Fitting a minibinder to the strands and loops of a bacterial cupin

The site on this bacterial cupin type-2 domain-containing protein posed a problem of mixed chemistry. Its strands presented nonpolar side chains next to lysine and arginine, while the flanking loops offered polar groups and exposed backbone. A binder had to cover the greasy parts without cutting the polar ones off from hydrogen-bond partners.

Target sequence: MEPVNIENLKQFSKEGFRPNIIYMGTRFKIPLICMEDGQFIPPHPSAAGIFYVVEGTAEFTIVGEVKEVGAGSIVIASHGTERGIKAKGRLVVIAFHIT

Starting binder, 94 residues: MTIEELIEKAEKKLKEYEELMKKLPKYDPRKAQDDYDFGKMVYENYMLIAKKYLEKGPKGSSVTKEEVIQMLNQLIMVLEFLIKELKKDIEESQ

In silico complex, binder last:
């Protein structure tokens, strides 16, 4: 598989966040999540996830606790824990869903 | 294919996926549920964007027609991948 450069994959929509799917595999999936200011992924349980903030500022909600994190931050959510994301300004997050 | 045709195809694919989920594999129900939740999230978000594009037209949308077609093709590919994985799990459980 060829190396992927995410700079050309950052895609936004005012109508909703864009989870541009970089990779689909049996054991993991990689969405590049691009959000405009104020867009929101409600807290929900999901697969184990590793989130890296590429650009911007996010309010991550993990089991009801809100944490503001910026570019360079890693957020980890274990399987079944509630997690949510709210964009503060334009936000780019690369996610690794471990299934 | 037109955007309307791609929306219809995506809708049919999700229905197929949901029917297969009723036959959940005995061997790994956690992975199947995680995969379904992932696919459903992509579906709901991309369908929202596509349907708003049809409602507002090109001038009222923040995305182009080409982007909407690209998103719908990706959604269909995602659903097809997940359906294929689920069918294997169902076959192996029987």
């Amino acid at each position: 598989m060829e190396p992927v450069n995410i700079e050309n994959l950052k895609q936004f929509s005012k109508e909703g966040f864009r989870p541009n799917i970089i990779y689909m595999g049996t054991r993991f999936k990689i969405p590049l999540i691009c959000m405009e200011d104020g867009q929101f992924i409600p807290p929900h349980p999901s697969a184990a996830g590793i989130f890296y903030v590429v650009e911007g500022t996010a309010e991550f909600t993990i089991v009801g606790e809100v944490k503001e994190v910026g570019a360079g931050s890693i957020v980890i959510a274990s399987h079944g824990t509630e997690r949510g994301i709210k964009a503060k300004g334009r936000l780019v997050v690369i996610a690794f869903h471990i299934t | 294919m037109t955007i309307e045709e791609l929306i219809e195809k995506a809708e049919k694919k999700l229905k197929e996926y949901e029917e297969l989920m009723k036959k959940l594999p005995k061997y790994d129900p956690r992975k199947a549920q995680d995969d379904y939740d992932f696919g459903k999230m992509v579906y709901e978000n991309y369908m929202l964007i596509a349907k708003k594009y049809l409602e507002k037209g090109p001038k009222g949308s923040s995305v182009t027609k080409e982007e909407v077609i690209q998103m719908l093709n990706q959604l269909i590919m995602v659903l097809e991948f997940l359906i294929k994985e689920l069918k294997k799990d169902i076959e192996e459980s029987q």

The binder faced the site with its second and third helices and the loop between them. Every structure and outcome here was a computed prediction, with no laboratory measurement behind it. Each step was made on, and compared with, the best design so far, called the baseline. Substitutions always refer to the binder.

1. The run began with D34L/E67Q. Binder D34 had hydrogen-bonded to target H79 and touched A47 and T99, while binder E67 formed a salt bridge with target R18. The pair was expected to hurt badly and was dropped. L34 lay against target P45, S46 and H79 without the hydrogen bond, and Q67 only grazed R18. Losing these polar interactions probably mattered, though their shares could not be separated.

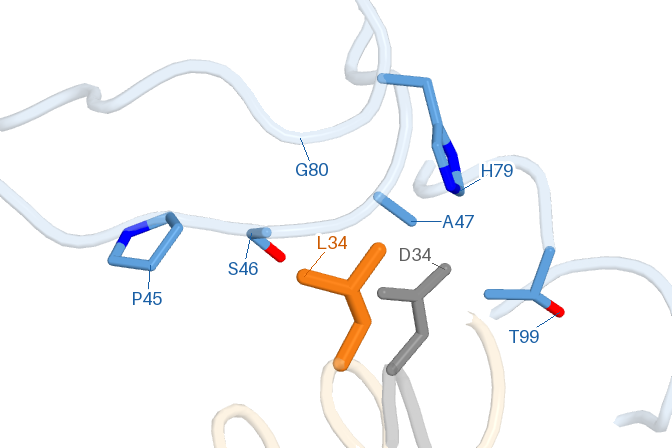
D34L near target P45, S46, A47, H79 and T99, with the old side chain gray, the new one orange and target residues blue. These views use one predicted model apiece and draw its polar contacts as dashes; the discussion ignores those that don't recur across predictions.

2. V78D changed a helix 3 valine that rested against target I21 and M24. It was expected to hurt severely, and the valine stayed. The variant could not be placed reliably on the target. Most likely, a carboxylate in this nonpolar patch would have to shed its water with nothing to pair with.

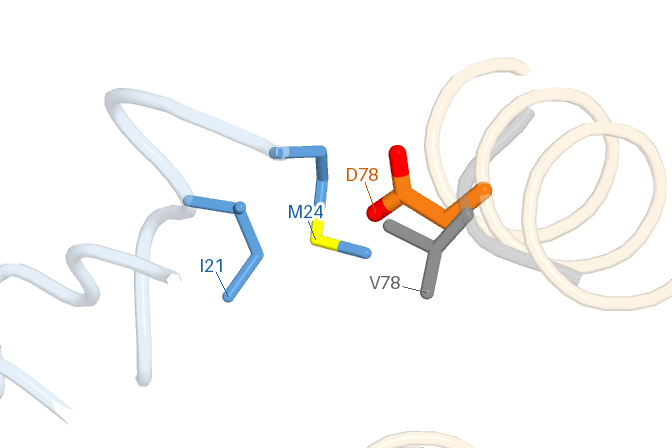
V78D beside target I21 and M24, with the variant laid onto the earlier design's pose.

3. S61T added a methyl group to a binder loop residue that just brushed target E15. This was expected to help, and it entered the baseline. T61 made steady contact with E15, although binder V63 lost touch with target S13. The branched side chain plausibly filled the space beside the glutamate better while keeping a hydroxyl.

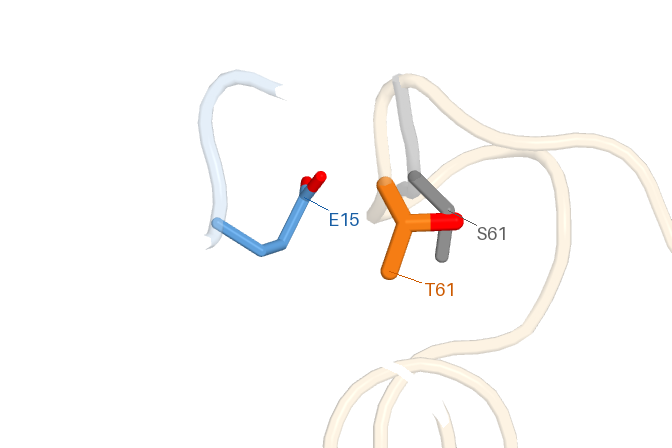
S61T next to target E15.

4. In N45Q/M77W, the binder's asparagine had touched target F17, and its methionine had no lasting partner. Together the substitutions were expected to help, so both were carried forward. Q45 hydrogen-bonded to the backbone of target F17 and reached P19, while W77 covered target I21 and M24. Binder Y46 lost its hydrogen bond to the target P19 backbone. The longer amide, the broad indole or both may have supplied the gain.

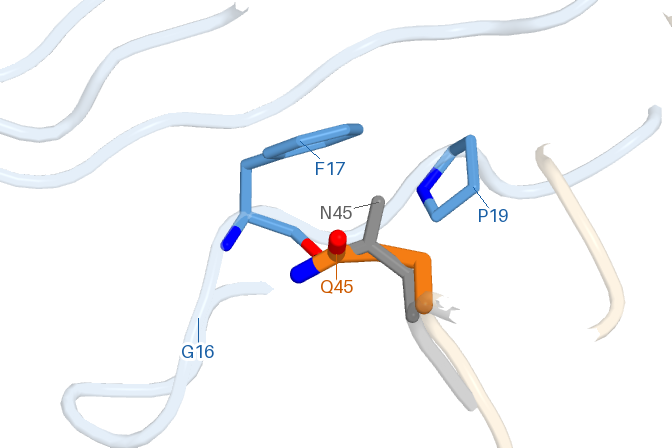
N45Q with target G16, F17 and P19.

5. R30E reversed the charge of a helix 2 residue that lay against target H79 and hydrogen-bonded to it. The expected effect was neutral, and the baseline kept its arginine. E30 still touched H79 without the hydrogen bond, which suggested that neither that bond nor the positive charge contributed much.

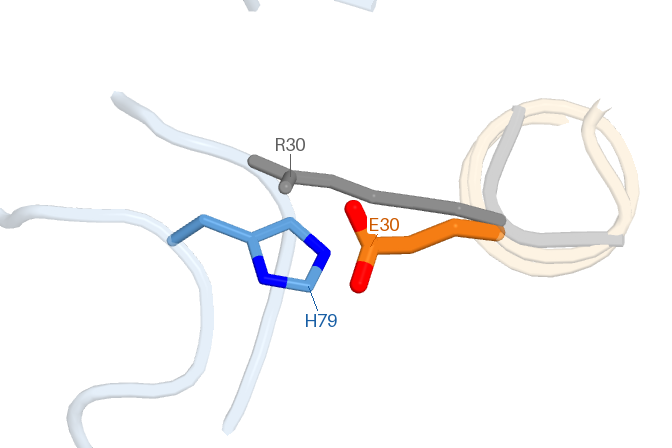
R30E beside target H79.

6. Y46W enlarged the binder ring resting on target P19. The substitution was expected to hurt and was set aside. W46 touched target P19 and I21 and hydrogen-bonded to the P19 backbone, but binder F38 and V42 came away from I21, and binder Q45 from P19. The indole seemed to gain its contacts by displacing its neighbours.

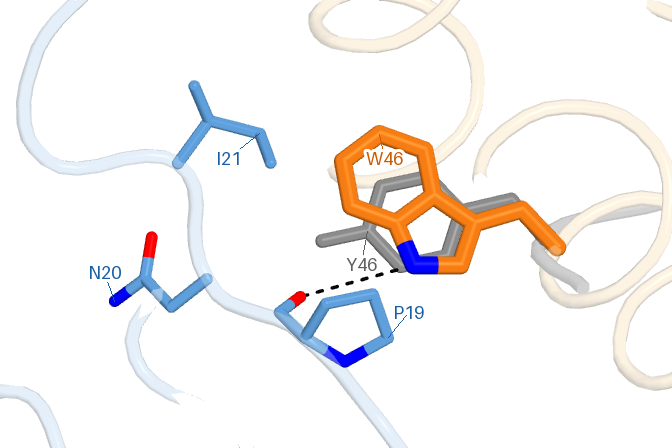
Y46W with target P19, N20 and I21.

7. Q45Y replaced the binder glutamine that touched target F17 and P19 and hydrogen-bonded to the F17 backbone. This was expected to hurt, so Q45 remained. Y45 touched only F17, and binder I49 lost target E15, although binder Y46 regained its bond to the target P19 backbone. A rigid ring apparently fitted here less well than a flexible amide.

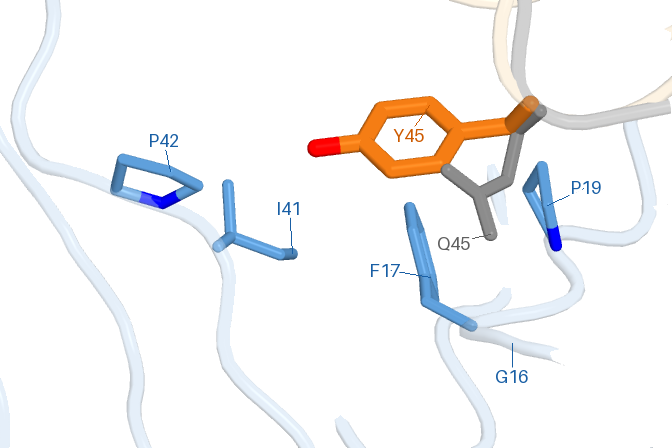
Q45Y among target G16, F17, P19, I41 and P42.

8. Next came L48H/I49V/L82I. Binder L48 had skimmed target E15, binder I49 sat against it, and binder L82 touched target M24. The set was expected to hurt and was not kept. H48 hydrogen-bonded to the target E15 backbone, but binder Q45 and K52 lost their bonds to the target backbone. V49 and I82 scarcely reached the target, so looser packing may also have contributed.

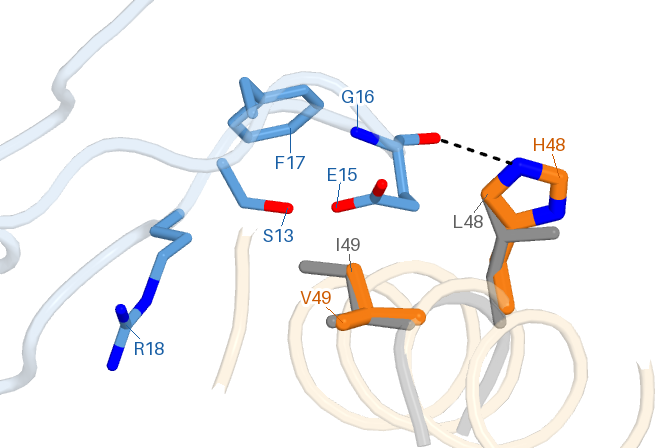
I49V and L48H along target S13, E15, G16, F17 and R18.

9. I49F/Q70L/E85R altered the binder's contact with target E15, a glutamine glancing off target Q11, R18 and N20, and a glutamate hydrogen-bonded to target T26. The combination was expected to hurt greatly and was discarded. F49 spread over target S13 and E15 through R18, while L70 found no partner. R85 touched target T26 without the hydrogen bond and brought positive charge near target K29. Repulsion there, or crowding by the phenyl ring, could have outweighed the added contact.

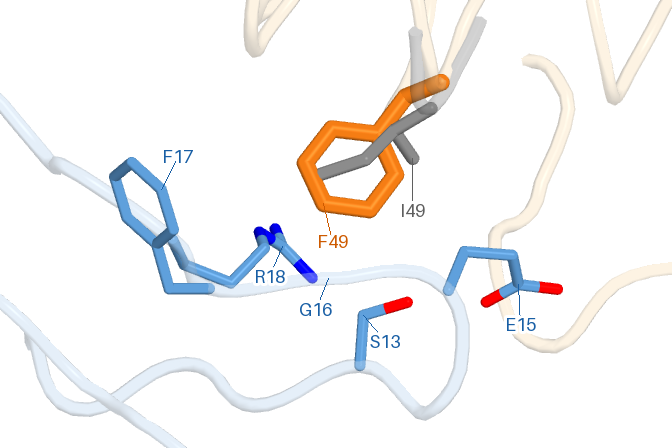
I49F with target S13, E15, G16, F17 and R18.

10. I49A/E85A trimmed two of those binder side chains, the ones meeting target E15 and T26. Expected to hurt heavily, it left the baseline unchanged. A49 hardly reached target S13 and E15, and A85 lost T26, as did binder K31. The alanines probably left both ends of the interface poorly supported.

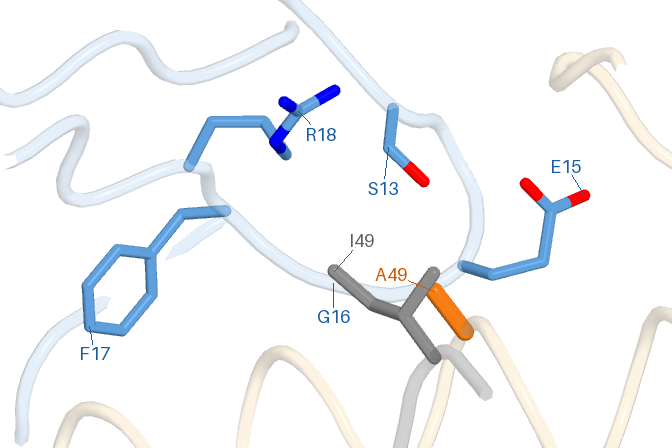
I49A facing target S13, E15, G16, F17 and R18.

11. K31R/Y46E/M71H changed binder residues touching target T26, P19 and R18, respectively, the lysine also lying near the like charge of target K29. The trio was expected to hurt and went no further. R31 moved to target T99, E46 formed a salt bridge with target R18, and H71 hydrogen-bonded to target Q11. Meanwhile binder E67 lost its bridge to R18, and binder Q74 its bond to target N20. The new polar links seemingly just replaced old ones, while P19 lost its aromatic cover.

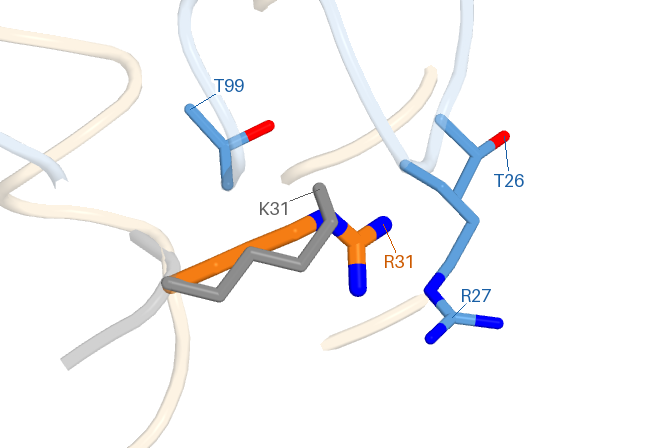
K31R near target T26, R27 and T99.

12. In K31H/K52R/V78I, binder K31 had touched target T26, binder K52 had bonded to the target E15 backbone, and binder V78 had met target I21 and M24. These substitutions were expected to hurt a great deal, and none was retained. H31 turned to target H79, and R52 touched E15 without the hydrogen bond. I78 kept the valine's partners, but binder W77 lost target I21, possibly through crowding. No single cause could be singled out.

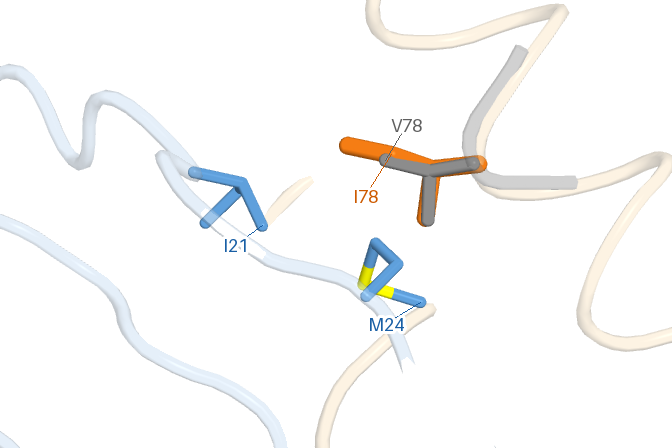
V78I against target I21 and M24.

13. F38H/Q45M/Q70F involved the binder phenylalanine nestled among target I21, M24, K29, P31 and H97. Binder Q45 had bonded to the target F17 backbone, and binder Q70 lay lightly against target Q11, R18 and N20. The set was expected to hurt severely and was abandoned. No dependable binding arrangement emerged. A polar imidazole in the largely nonpolar pocket was a reasonable suspect, but the other substitutions could have contributed.

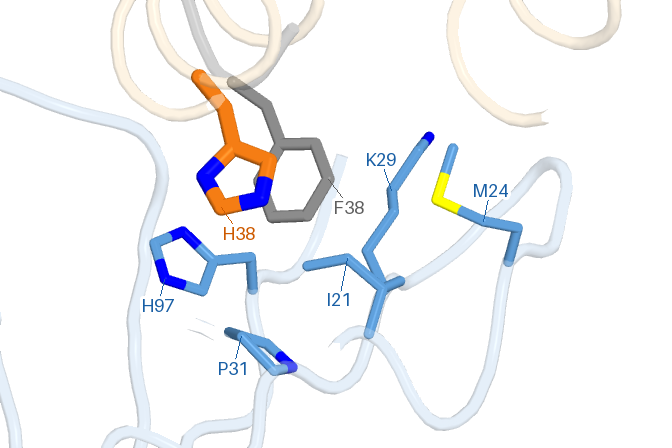
F38H among target I21, M24, K29, P31 and H97, with the variant laid onto the earlier design's pose.

14. P29R/E44D/M71I changed two helix 2 residues with no persistent target contact and a methionine resting on target R18. This was expected to help, and all three joined the baseline. R29 and D44 stayed clear of the target, I71 only grazed R18, and binder E67 lost its salt bridge to it. The contacts did not explain the gain, which might have arisen within the binder, for example from removing a helical proline.

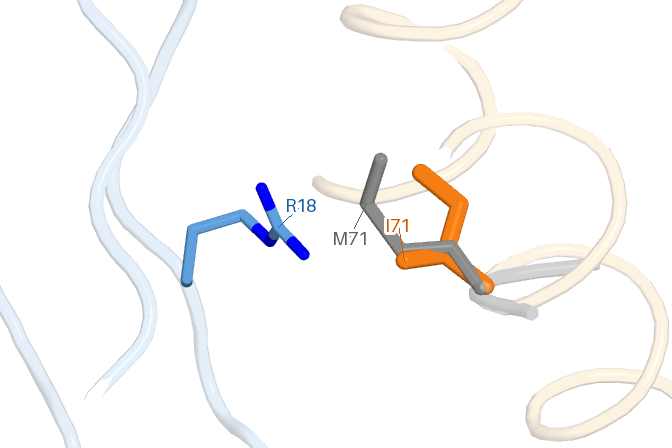
M71I beside target R18.

15. K31D/I49H replaced a binder lysine now bonded to the target T26 backbone and an isoleucine lying on target E15 and G16. The pair was expected to hurt badly and was rejected. D31 merely brushed target T99. H49 gained hydrogen bonds to target S13 and the F17 backbone, but binder M41 lost target F17 and P19. Those bonds, and removing a positive charge near target K29, apparently could not offset the lost contacts.

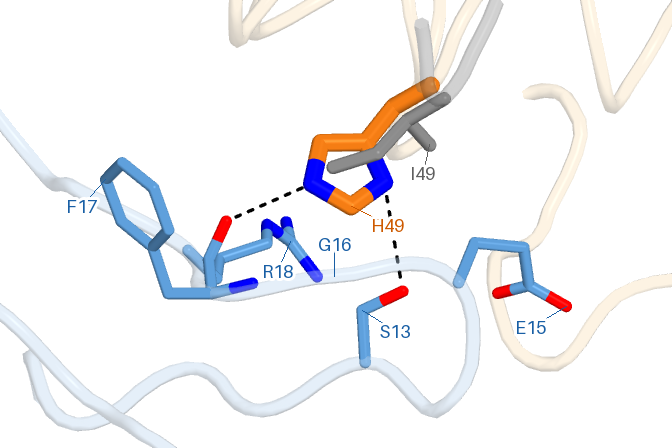
I49H with target S13, E15, G16, F17 and R18.

16. K31E/D34P altered the same lysine at target T26, together with the binder aspartate that bonded to target H79 and touched A47 and T99. It was expected to hurt greatly, and the baseline stood. E31 had no stable partner, and P34 touched only target A47. Binder R30 lost target H79, and binder D35 its bond to target T99. Proline may have distorted the helix as this polar network came apart.

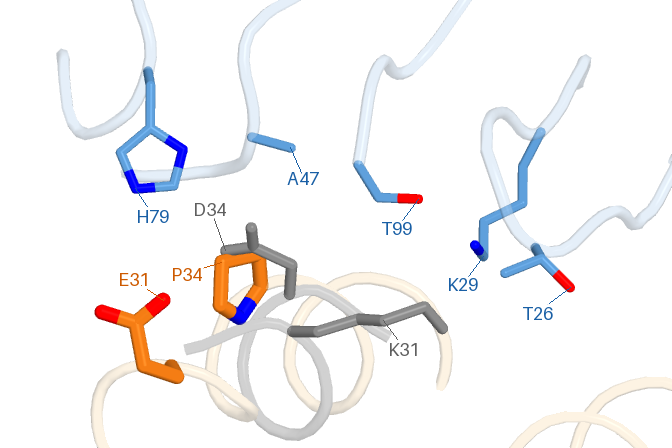
D34P and K31E near target T26, K29, A47, H79 and T99.

17. F38L/E85Q changed the binder ring in the pocket around target I21, M24 and P31, plus the glutamate bonded to target T26. Both were dropped, as together they were expected to hurt heavily. The binder settled in a different pose, with L38 against target K29, S46 and A47, and Q85 out of contact. A smaller pocket residue, a lost charge or both may have released the original arrangement.

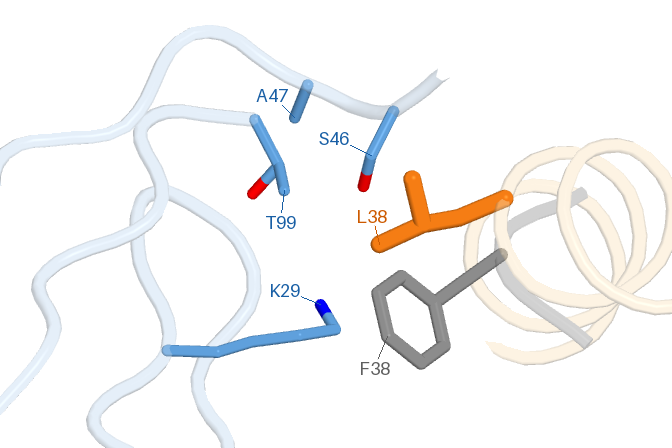
F38L with target K29, S46, A47 and T99, with the old binder laid onto the new pose.

18. D44K/Q45Y/T61S involved a binder aspartate with no steady partner, the glutamine on target F17 and P19, and the threonine on target E15. The combination was expected to hurt severely and was not adopted. The binder shifted, putting Y45 against target H44 and P45 and leaving K44 and S61 without partners. Tyrosine at 45 and serine at 61 had each been the poorer choice alone, so their costs plausibly combined.

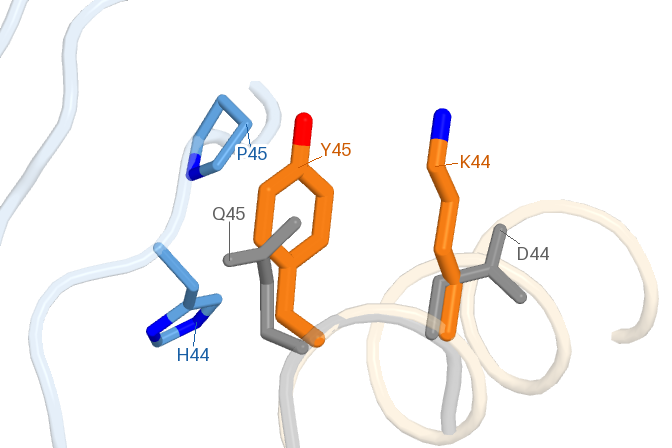
Q45Y and D44K near target H44 and P45, with the old binder laid onto the new pose.

19. Y46T/I49S/Q74Y replaced the binder's cover for target P19, its contact with target E15 and G16, and the glutamine hydrogen-bonded to target N20 and the I21 backbone. It was expected to hurt a great deal and was discarded. The binder's position became too uncertain to assign contacts. Shrinking the packing residues while swapping an amide for a bulky ring probably disrupted too much at once.

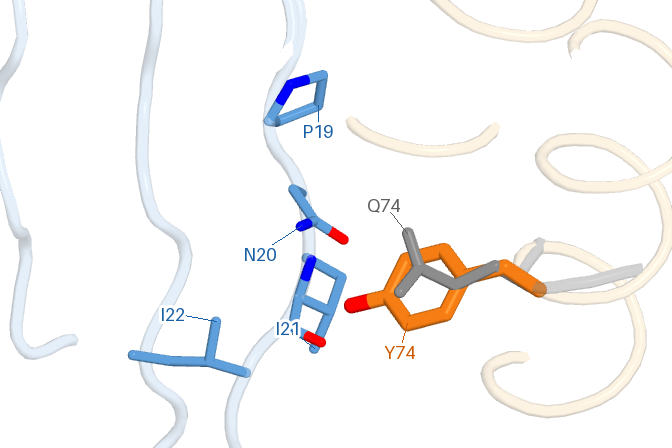
Q74Y with target P19, N20, I21 and I22, with the variant laid onto the earlier design's pose.

The best design overall was the baseline from step 14, carrying P29R/E44D/N45Q/S61T/M71I/M77W. These substitutions together were expected to help greatly relative to the start, and the interface was predicted with confidence.

Final binder: MTIEELIEKAEKKLKEYEELMKKLPKYDRRKAQDDYDFGKMVYDQYMLIAKKYLEKGPKGTSVTKEEVIQILNQLIWVLEFLIKELKKDIEESQ

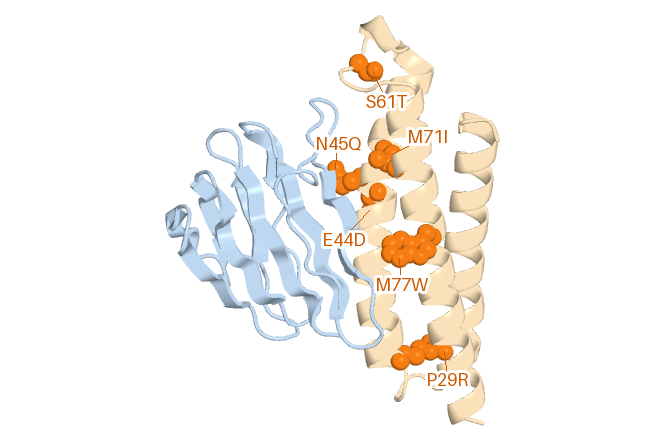
The final complex, with the target pale blue, the binder pale orange and side chains that differ from the start as orange spheres.

The predictions favored a nonpolar centre over target I21 and M24, made of binder F38, W77, V78, F81 and L82, with F38 also reaching target P31 and H97. Toward target F17 and P19, they preferred glutamine at binder 45 and tyrosine at 46. At the target loop around E15, they favored threonine at binder 61, alongside I49 and the hydrogen bonds of K52 and S62.

The favored design also kept polar partners for the target's polar groups: binder D34 for H79, binder D35 for K29, binder Q74 for N20 and the I21 backbone, and binder K31 and E85 for T26. Every variant altering binder 31, 34, 38, 49 or 85 fared worse, though always with other substitutions present, so their individual importance remained an inference. Binder R30 tolerated a charge reversal. The clearest things to avoid were a carboxylate at binder 78 and larger rings at 45 or 46, and new hydrogen bonds were generally not favored when they came at the expense of neighbouring contacts.